# Fitting a nanobody to a DUF4258 protein

How do you grip a surface that mixes acids, bases and a few greasy side chains? Burying a charge costs water, and pairing it pays only if the geometry suits. That was the problem posed by this site on a DUF4258 domain-containing protein from Actinomycetes.

The target sequence: MWHHLCYGFEVKIVRTTHFQQEQAADEITESEIALAWMRPELERESQDHPGAVVRTATVPDGSRVTVVGRSSSETLIFITTWRH

The starting binder, a nanobody of 120 residues: QVQLQESGGGLVQAGGSLRLSCAASGSISPNFDAGWYRQAPGKQRELVAAIYPKDEPEYANSVKGRFTISRDNAANTVYLQMNSLKPEDTAVYYCNVSIRPRPRRGIRYWGQGTQVTVSS

Computed backbone of the complex, before any changes:
Amino acid sequence: MWHHLCYGFEVKIVRTTHFQQEQAADEITESEIALAWMRPELERESQDHPGAVVRTATVPDGSRVTVVGRSSSETLIFITTWRH
Amino acid sequence: QVQLQESGGGLVQAGGSLRLSCAASGSISPNFDAGWYRQAPGKQRELVAAIYPKDEPEYANSVKGRFTISRDNAANTVYLQMNSLKPEDTAVYYCNVSIRPRPRRGIRYWGQGTQVTVSS
């Protein structure tokens, strides 16, 4: 499934099954994922997933949402997410 | 009910250090998440550091290498060690603690804030 993010050219977005399960379990909305990924307040390299970054943002209800993703020039893979 | 009290703020010269504390009253689980936010006059509140039960602490780029967040679960206290302070760090600092299992956003507690002023 293809998703265009913000830039108007083809960026393939892959959501792993694990990401989808964690998103559902923590009731994380698409807008919260986008906020954490596009405007992170905290960012670090992932130790568990080489080449991935961990991005965290405070979302409107005051909780924090973390998204772990790996980006290349044409592909963005969302690996996991959780709410704090 | 949980109440949070920040302490340790004050006036300090640039290059100095302060240690902020956030003591929680009431019973909280060792599986709490915590963060320090700051708000300077005329600016939006920003998250500067967060700590979790089992993951590495996380920091805003503006404070990495200078600030260290830590926790003492036996004392129900979260700390922010602030070194090499700059005038840009001047703000009211707020701690925040979250406890609640999923699937909801959890219950979030905020302190009243402690003023940090860094003079040049």
């Amino acid at each position: 499934m293809w998703h265009h993010l913000c830039y108007g050219f083809e960026v393939k977005i892959v959501r792993t099954t694990h990401f989808q399960q964690e998103q559902a379990a923590d009731e994380i909305t698409e807008s919260e994922i986008a906020l954490a990924w596009m405007r992170p307040e905290l960012e670090r390299e992932s130790q568990d997933h080489p080449g991935a970054v961990v991005r965290t943002a405070t979302v409107p209800d005051g909780s924090r949402v973390t998204v772990v993703g790996r980006s290349s020039s044409e592909t963005l893979i969302f690996i996991t997410t959780w709410r704090h | 009910q949980v109440q949070l009290q920040e302490s340790g703020g004050g006036l300090v010269q640039a290059g100095g250090s302060l240690r902020l504390s956030c003591a929680a009253s009431g019973s909280i689980s060792p599986n709490f998440d915590a963060g320090w936010y700051r708000q300077a006059p005329g600016k939006q509140r920003e998250l500067v550091a967060a700590i979790y039960p089992k993951d590495e602490p996380e920091y805003a780029n503006s404070v990495k290498g200078r600030f260290t967040i830590s926790r003492d679960n036996a004392a129900n206290t979260v700390y922010l060690q602030m070194n090499s302070l700059k005038p840009e760090d001047t703000a009211v600092y707020y701690c925040n603690v979250s406890i609640r299992p999923r699937p909801r956003r959890g219950i979030r507690y905020w302190g009243q804030g402690t003023q940090v002023t860094v003079s040049s």

Residues are numbered sequentially along each chain, not by an antibody scheme. Every structure and every binding outcome here was computed rather than measured. In each round, a script made one substitution in the working design, the best binder up to that point.

## 1. Arginine 105 to lysine

We evaluated arginine 105 to lysine, in the binder's CDR3 loop, and this binder was predicted to bind about as strongly as the starting one. The arginine had formed salt bridges with the target's Glu32 and Asp61 while lying against its like-charged Arg83. Lysine merely grazed Asp61. Perhaps attraction and repulsion had roughly cancelled.

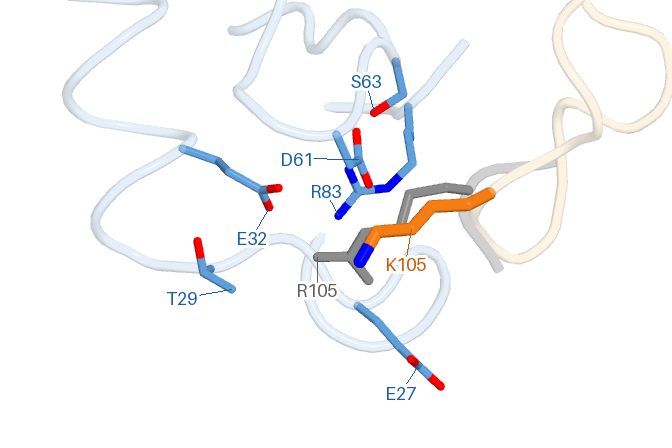
Arginine 105 to lysine near the target's Glu32, Asp61 and Arg83, with the old side chain gray, the new one orange and target residues blue. Only one of the repeated predictions is pictured each time, with dashes for its possible hydrogen bonds; a bond that most other predictions lack is treated as absent in the text.

## 2. Glycine 35 to threonine

With glycine 35 changed to threonine, in CDR1, the complex was likely looser than with the working design. Glycine had just brushed the target's Arg64, and with threonine the binder could not be placed reliably. A branched side chain may have been too much for that space. Glycine stayed.

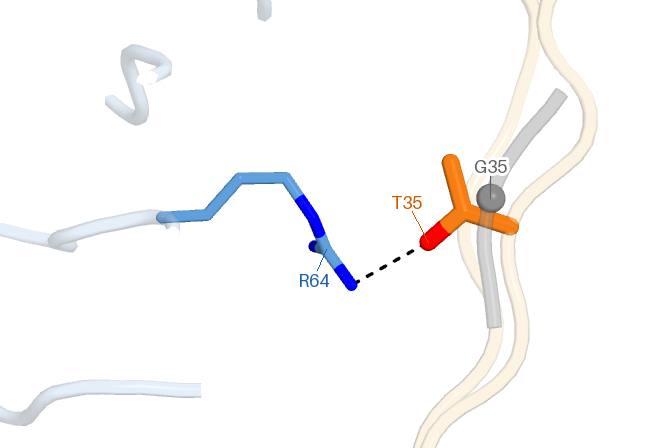
Glycine 35 to threonine beside the target's Arg64.

## 3. Arginine 105 to glutamine

The thing to know about arginine 105 to glutamine is that it left the predicted interaction about where it was. The neutral amide kept none of arginine's contacts. Elsewhere in CDR3, Arg102 lost its salt bridge to the target's Asp26, Arg108 lost a hydrogen bond to the backbone of the target's His84, and Arg100 approached the target's Arg83. Apparently this loop could rearrange at little cost. Arginine was retained.

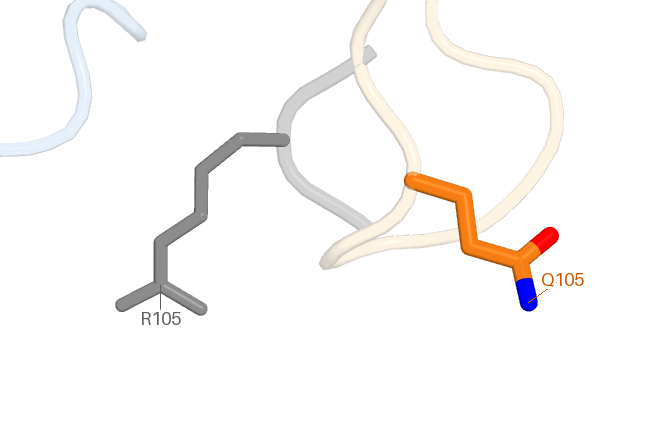
Arginine 105 to glutamine, with the old binder superimposed on the new pose.

## 4. Proline 103 to leucine

On this prediction, proline 103 to leucine, also in CDR3, made binding stronger. Proline had only skimmed the target's Ala25 and Asp26, and leucine found no lasting contact at all. So the contacts did not explain the gain, though removing proline's ring may have freed the backbone. Leu103 entered the working design.

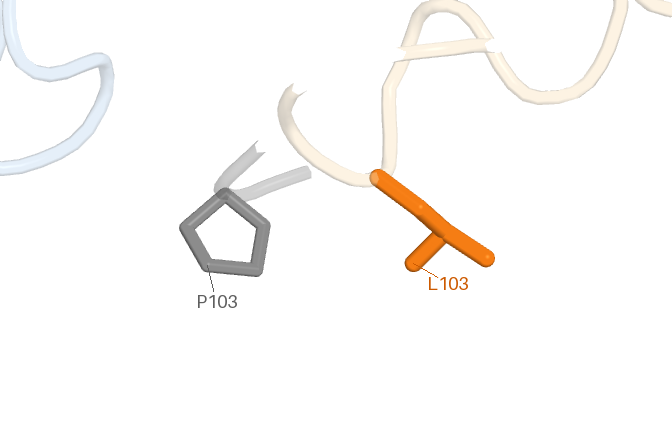
Proline 103 to leucine, with the old binder superimposed on the new pose.

## 5. Glutamate 58 to methionine

When glutamate 58 became methionine, in CDR2, the computed verdict was improvement. Glutamate had rested against the target's Leu42 and Arg44, forming a salt bridge with that arginine and a hydrogen bond with its Thr56. Methionine gave up those polar bonds and settled across the target's strands, against Leu42, Glu43, Arg44, Val54, Arg55 and Thr56. Meanwhile, the binder's Asp55 took over the pairing with Arg44.

Remember that even charged residues have greasy stems. A flexible, nonpolar side chain probably suited this patch better than a carboxylate that had to shed water. Met58 was carried forward.

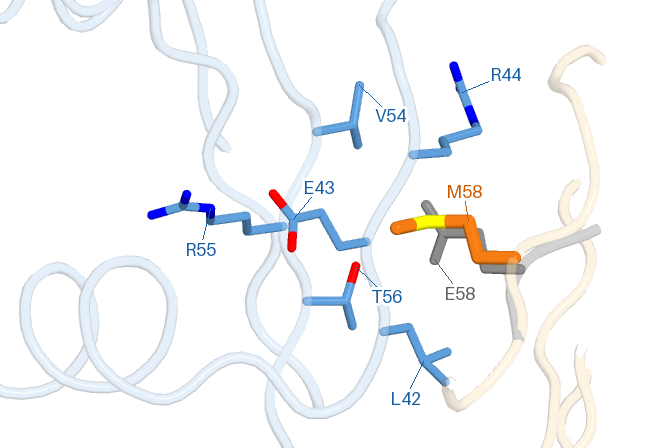
Glutamate 58 to methionine among the target's Leu42, Glu43, Arg44, Val54, Arg55 and Thr56.

## 6. Alanine 50 to tryptophan

Alanine 50 to tryptophan, in CDR2, was likely very detrimental to binding relative to the working design. Alanine's methyl group had lightly touched the target's Leu42 and Arg64, whereas tryptophan yielded no trustworthy binding pose. Presumably the indole ring had no room, a reminder that a light contact need not mean an empty pocket. Alanine stayed.

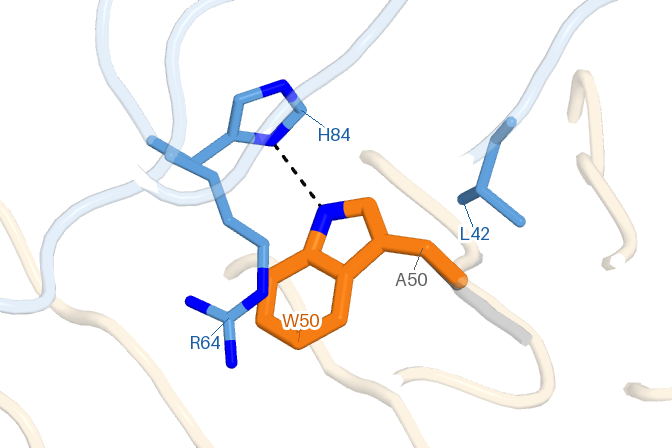
Alanine 50 to tryptophan near the target's Leu42, Arg64 and His84.

## 7. Tyrosine 59 to arginine

Next we evaluated tyrosine 59 to arginine, in CDR2, and this binder was predicted to bind far more weakly than the working design. Both residues only grazed the target's Leu42 and Glu43. However, the binder's Lys64 lost its hydrogen bond to the Glu43 backbone, while its Tyr52 gained one to the target's Thr56. The added charge may have unsettled Lys64, but the contacts hardly accounted for so large a drop. Tyrosine remained.

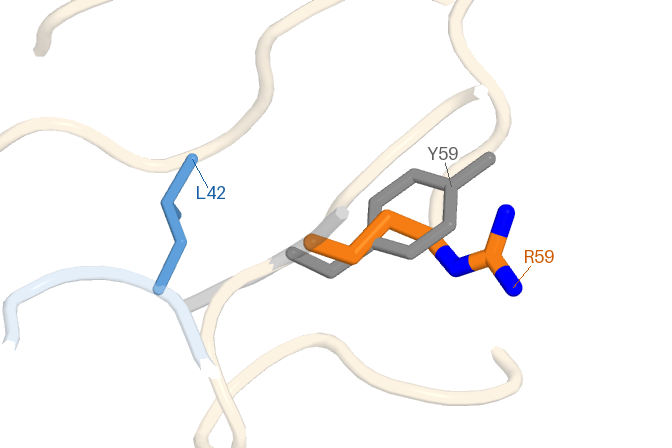
Tyrosine 59 to arginine beside the target's Leu42.

## 8. Arginine 104 to methionine

The complex bearing arginine 104 to methionine, in CDR3, was likely no different in strength from that of the working design. Neither side chain held a steady contact with the target, so removing the charge apparently sacrificed little. The substitution was not kept.

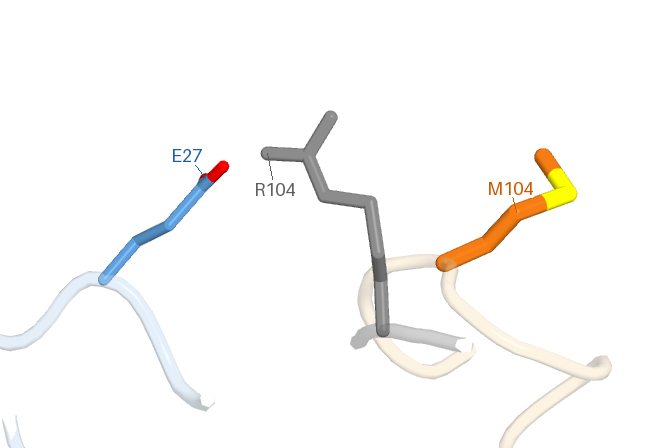
Arginine 104 to methionine near the target's Glu27.

## 9. Arginine 105 to tyrosine

As for arginine 105 to tyrosine, it left the modelled strength of the interaction essentially alone. In the working design, this arginine now bridged to the target's Glu27 and Asp61, still resting against Arg83. Tyrosine engaged none of them persistently. With a base, an amide and an aromatic ring all tolerated, those salt bridges seemed to add little overall. Arginine stayed.

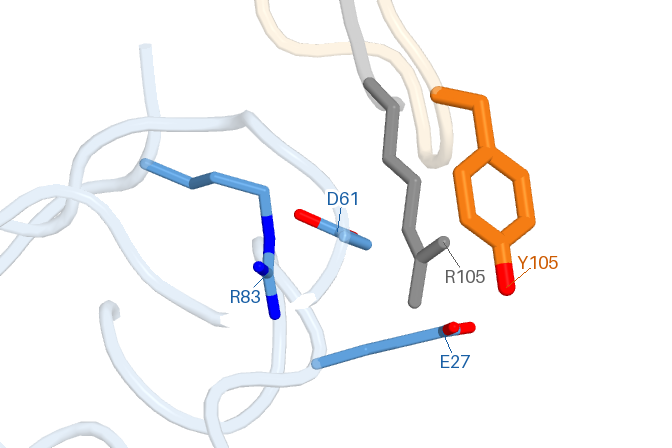
Arginine 105 to tyrosine near the target's Glu27, Asp61 and Arg83.

## 10. Tyrosine 59 to isoleucine

By this prediction, tyrosine 59 to isoleucine made no real difference to binding. Isoleucine brushed the target's Leu42 and Glu43 just as tyrosine had. The aromatic ring thus looked dispensable, and the earlier trouble more likely came from arginine's charge or reach. The working design kept its tyrosine.

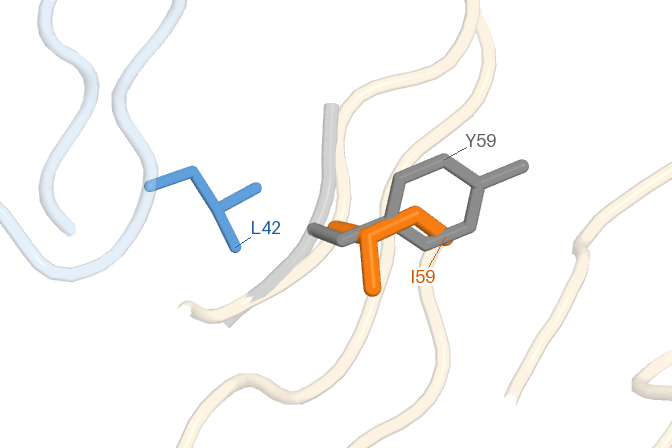
Tyrosine 59 to isoleucine beside the target's Leu42.

## 11. Methionine 58 to lysine

Once methionine 58 was changed to lysine, the predicted verdict was severe impairment. Methionine's broad contact with the target's strands gave way to a complex that could not be modelled with confidence. Lysine is similarly long and flexible, but it would bring a positive charge into a partly greasy patch beside the target's Arg44. Methionine remained.

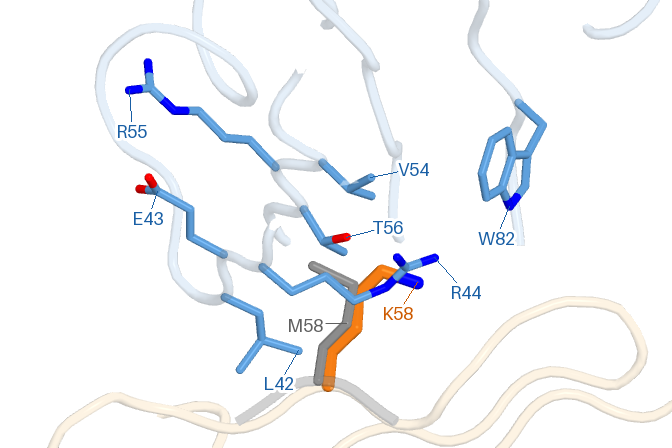
Methionine 58 to lysine near the target's Leu42, Arg44, Val54, Thr56 and Trp82.

## 12. Methionine 58 to phenylalanine

Methionine 58 to phenylalanine was likely highly detrimental compared with the working design. Again no reliable pose emerged, so being nonpolar was not enough. A rigid, wide ring probably could not lie among the target's Leu42, Arg44 and Val54 as methionine did, and even the slimmer glutamate had been accommodated. Met58 was kept.

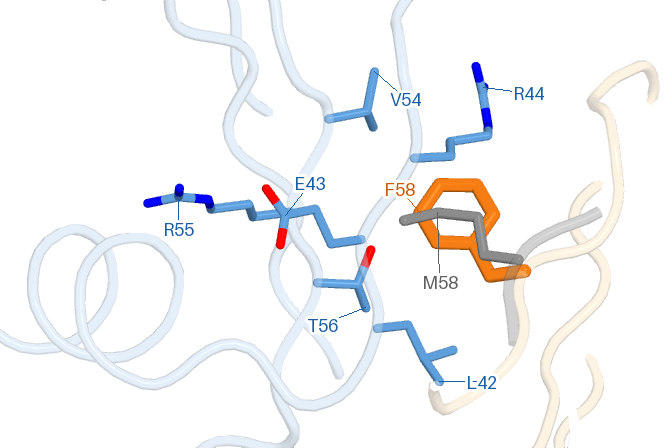
Methionine 58 to phenylalanine near the target's Leu42, Arg44, Val54 and Thr56.

## 13. Aspartate 55 to alanine

We then evaluated aspartate 55 to alanine, in CDR2, and this binder was expected to bind about as strongly as the working design. The salt bridge to the target's Arg44 dwindled to a faint touch, and the binder's Asp33 lost a hydrogen bond to the target's His84. Water may have competed well enough to make both bonds cheap to lose. Aspartate stayed.

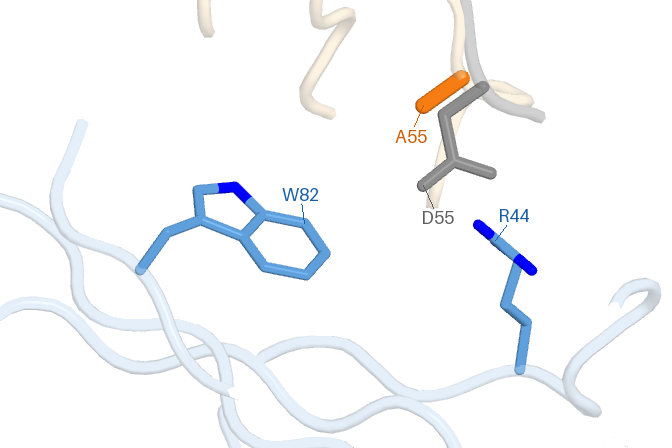
Aspartate 55 to alanine near the target's Arg44 and Trp82.

## 14. Glutamate 56 to isoleucine

With glutamate 56 changed to isoleucine, in CDR2, the complex was likely tighter than with the working design. Glutamate had leaned on the target's Arg44 and Gln47, hydrogen bonding to the latter, while isoleucine barely reached Arg44. The binder's Arg102 gained a salt bridge to the target's Glu22, its Asp55 lost the one to Arg44, and its Arg105 lost the one to Glu27.

The local contacts offered no clear explanation. The benefit may have come from removing an acid or from a shift in how the binder sat. Ile56 joined the working design.

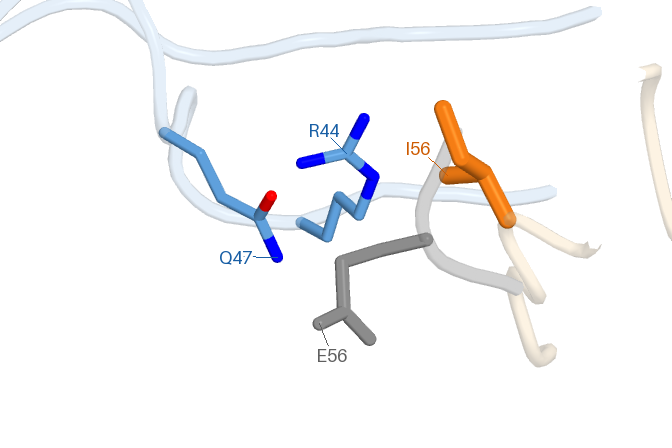
Glutamate 56 to isoleucine near the target's Arg44 and Gln47.

## 15. Glycine 106 to leucine

What mattered about glycine 106 to leucine, in CDR3, was that it weakened the predicted interaction. Glycine had made no steady contact, whereas leucine lay against the target's Arg83 and His84. The binder's Ile56 and Pro57 also engaged the target's Arg44, and its Arg100 paired with Asp26, but its Arg102 let go of Glu22. Added contacts were no guarantee, and the loop may have needed glycine's backbone freedom. Glycine was retained.

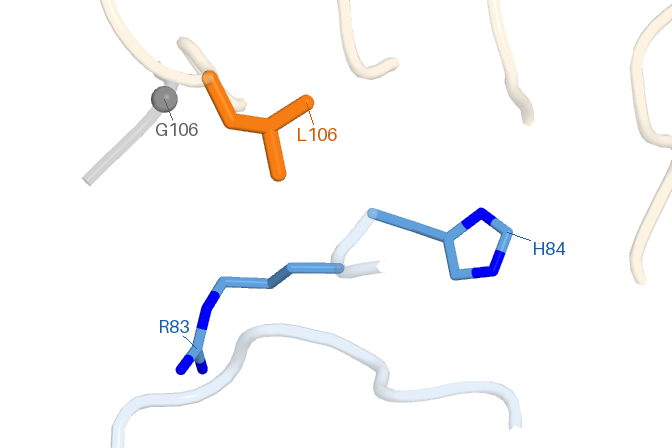
Glycine 106 to leucine beside the target's Arg83 and His84.

## 16. Arginine 108 to asparagine

On this prediction, arginine 108 to asparagine, in CDR3, made binding weaker. Arginine had stretched along the target's Gly62 and Ser63, while the shorter asparagine only skimmed Ser63 and His84. Once more the binder's Arg100 paired with the target's Asp26, and its Arg102 lost Glu22. Arginine's reach may have helped hold the loop in place, and it stayed.

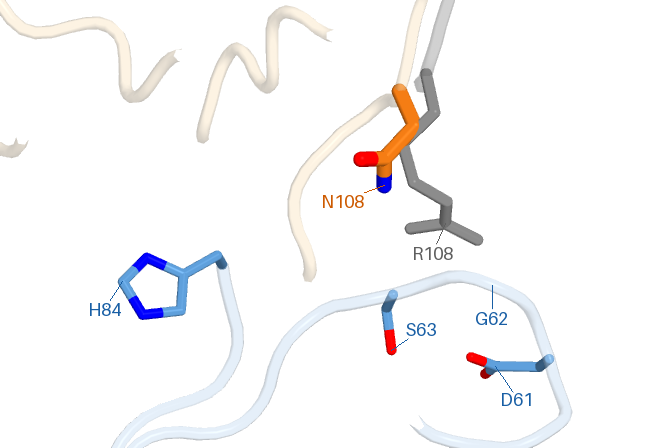
Arginine 108 to asparagine near the target's Asp61, Gly62, Ser63 and His84.

## 17. Lysine 54 to tyrosine

When lysine 54 became tyrosine, in CDR2, the computed verdict was impairment. Neither residue touched the target consistently. The binder's Asp55 regained its salt bridge to the target's Arg44, and its Ile56 settled against Arg44 and Gln47, so the contacts did not explain the loss. Lysine remained.

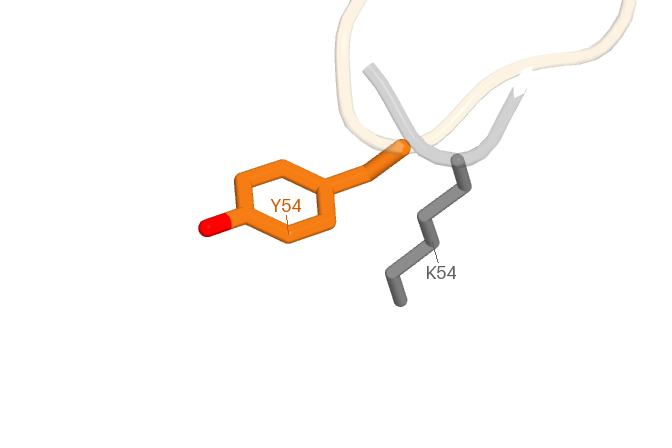
Lysine 54 to tyrosine in the binder.

## What this target wants

The best design overall came from round 14 and combined proline 103 to leucine, glutamate 58 to methionine and glutamate 56 to isoleucine. It was predicted to bind far better than the start, although its modelled interface was only moderately confident.

The final sequence: QVQLQESGGGLVQAGGSLRLSCAASGSISPNFDAGWYRQAPGKQRELVAAIYPKDIPMYANSVKGRFTISRDNAANTVYLQMNSLKPEDTAVYYCNVSIRPRLRRGIRYWGQGTQVTVSS

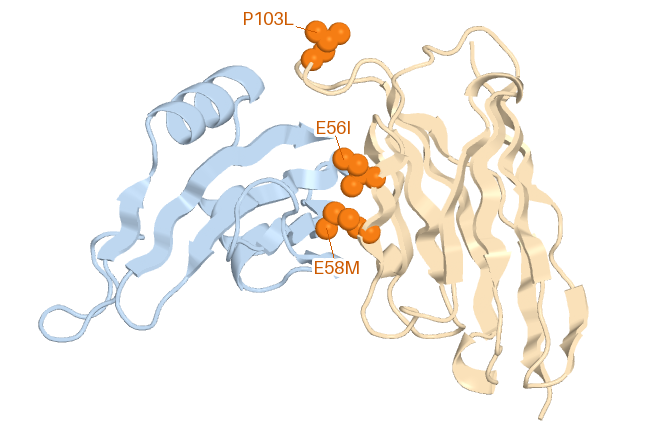
The whole final complex, with the target pale blue, the binder pale orange and the side chains that differ from the start as orange spheres.

So what did the predictions favor? Most clearly, they favored a flexible, nonpolar methionine at binder position 58, lying on the target's Leu42, Glu43, Arg44 and Val54. They also favored Ile56 and Leu103, for less evident reasons, and the long Arg108 along the target's Gly62 and Ser63.

Other contacts were modelled but never tested by substitution. In the binder's framework, Tyr37 hydrogen bonded to the target's Thr58 and Arg64, while Leu47 bonded through its backbone to Glu41 and covered Leu42. The binder's Lys64 bonded to the target's Glu43 backbone, and its Asn96 to Arg64. Its Asp33 and Tyr52 rested on the target's His84, and its Arg102 paired with Glu22 and Asp26.

The predictions favored keeping the binder small at 35 and 50, with glycine at 106 and lysine at 54, and avoiding lysine or phenylalanine at 58 and arginine at 59. They were largely indifferent to the charges at 55, 104 and 105, even though Arg104 paired with the target's Glu27 in the final model. On this surface, they seemed to reward a well-fitting side chain more than an extra salt bridge.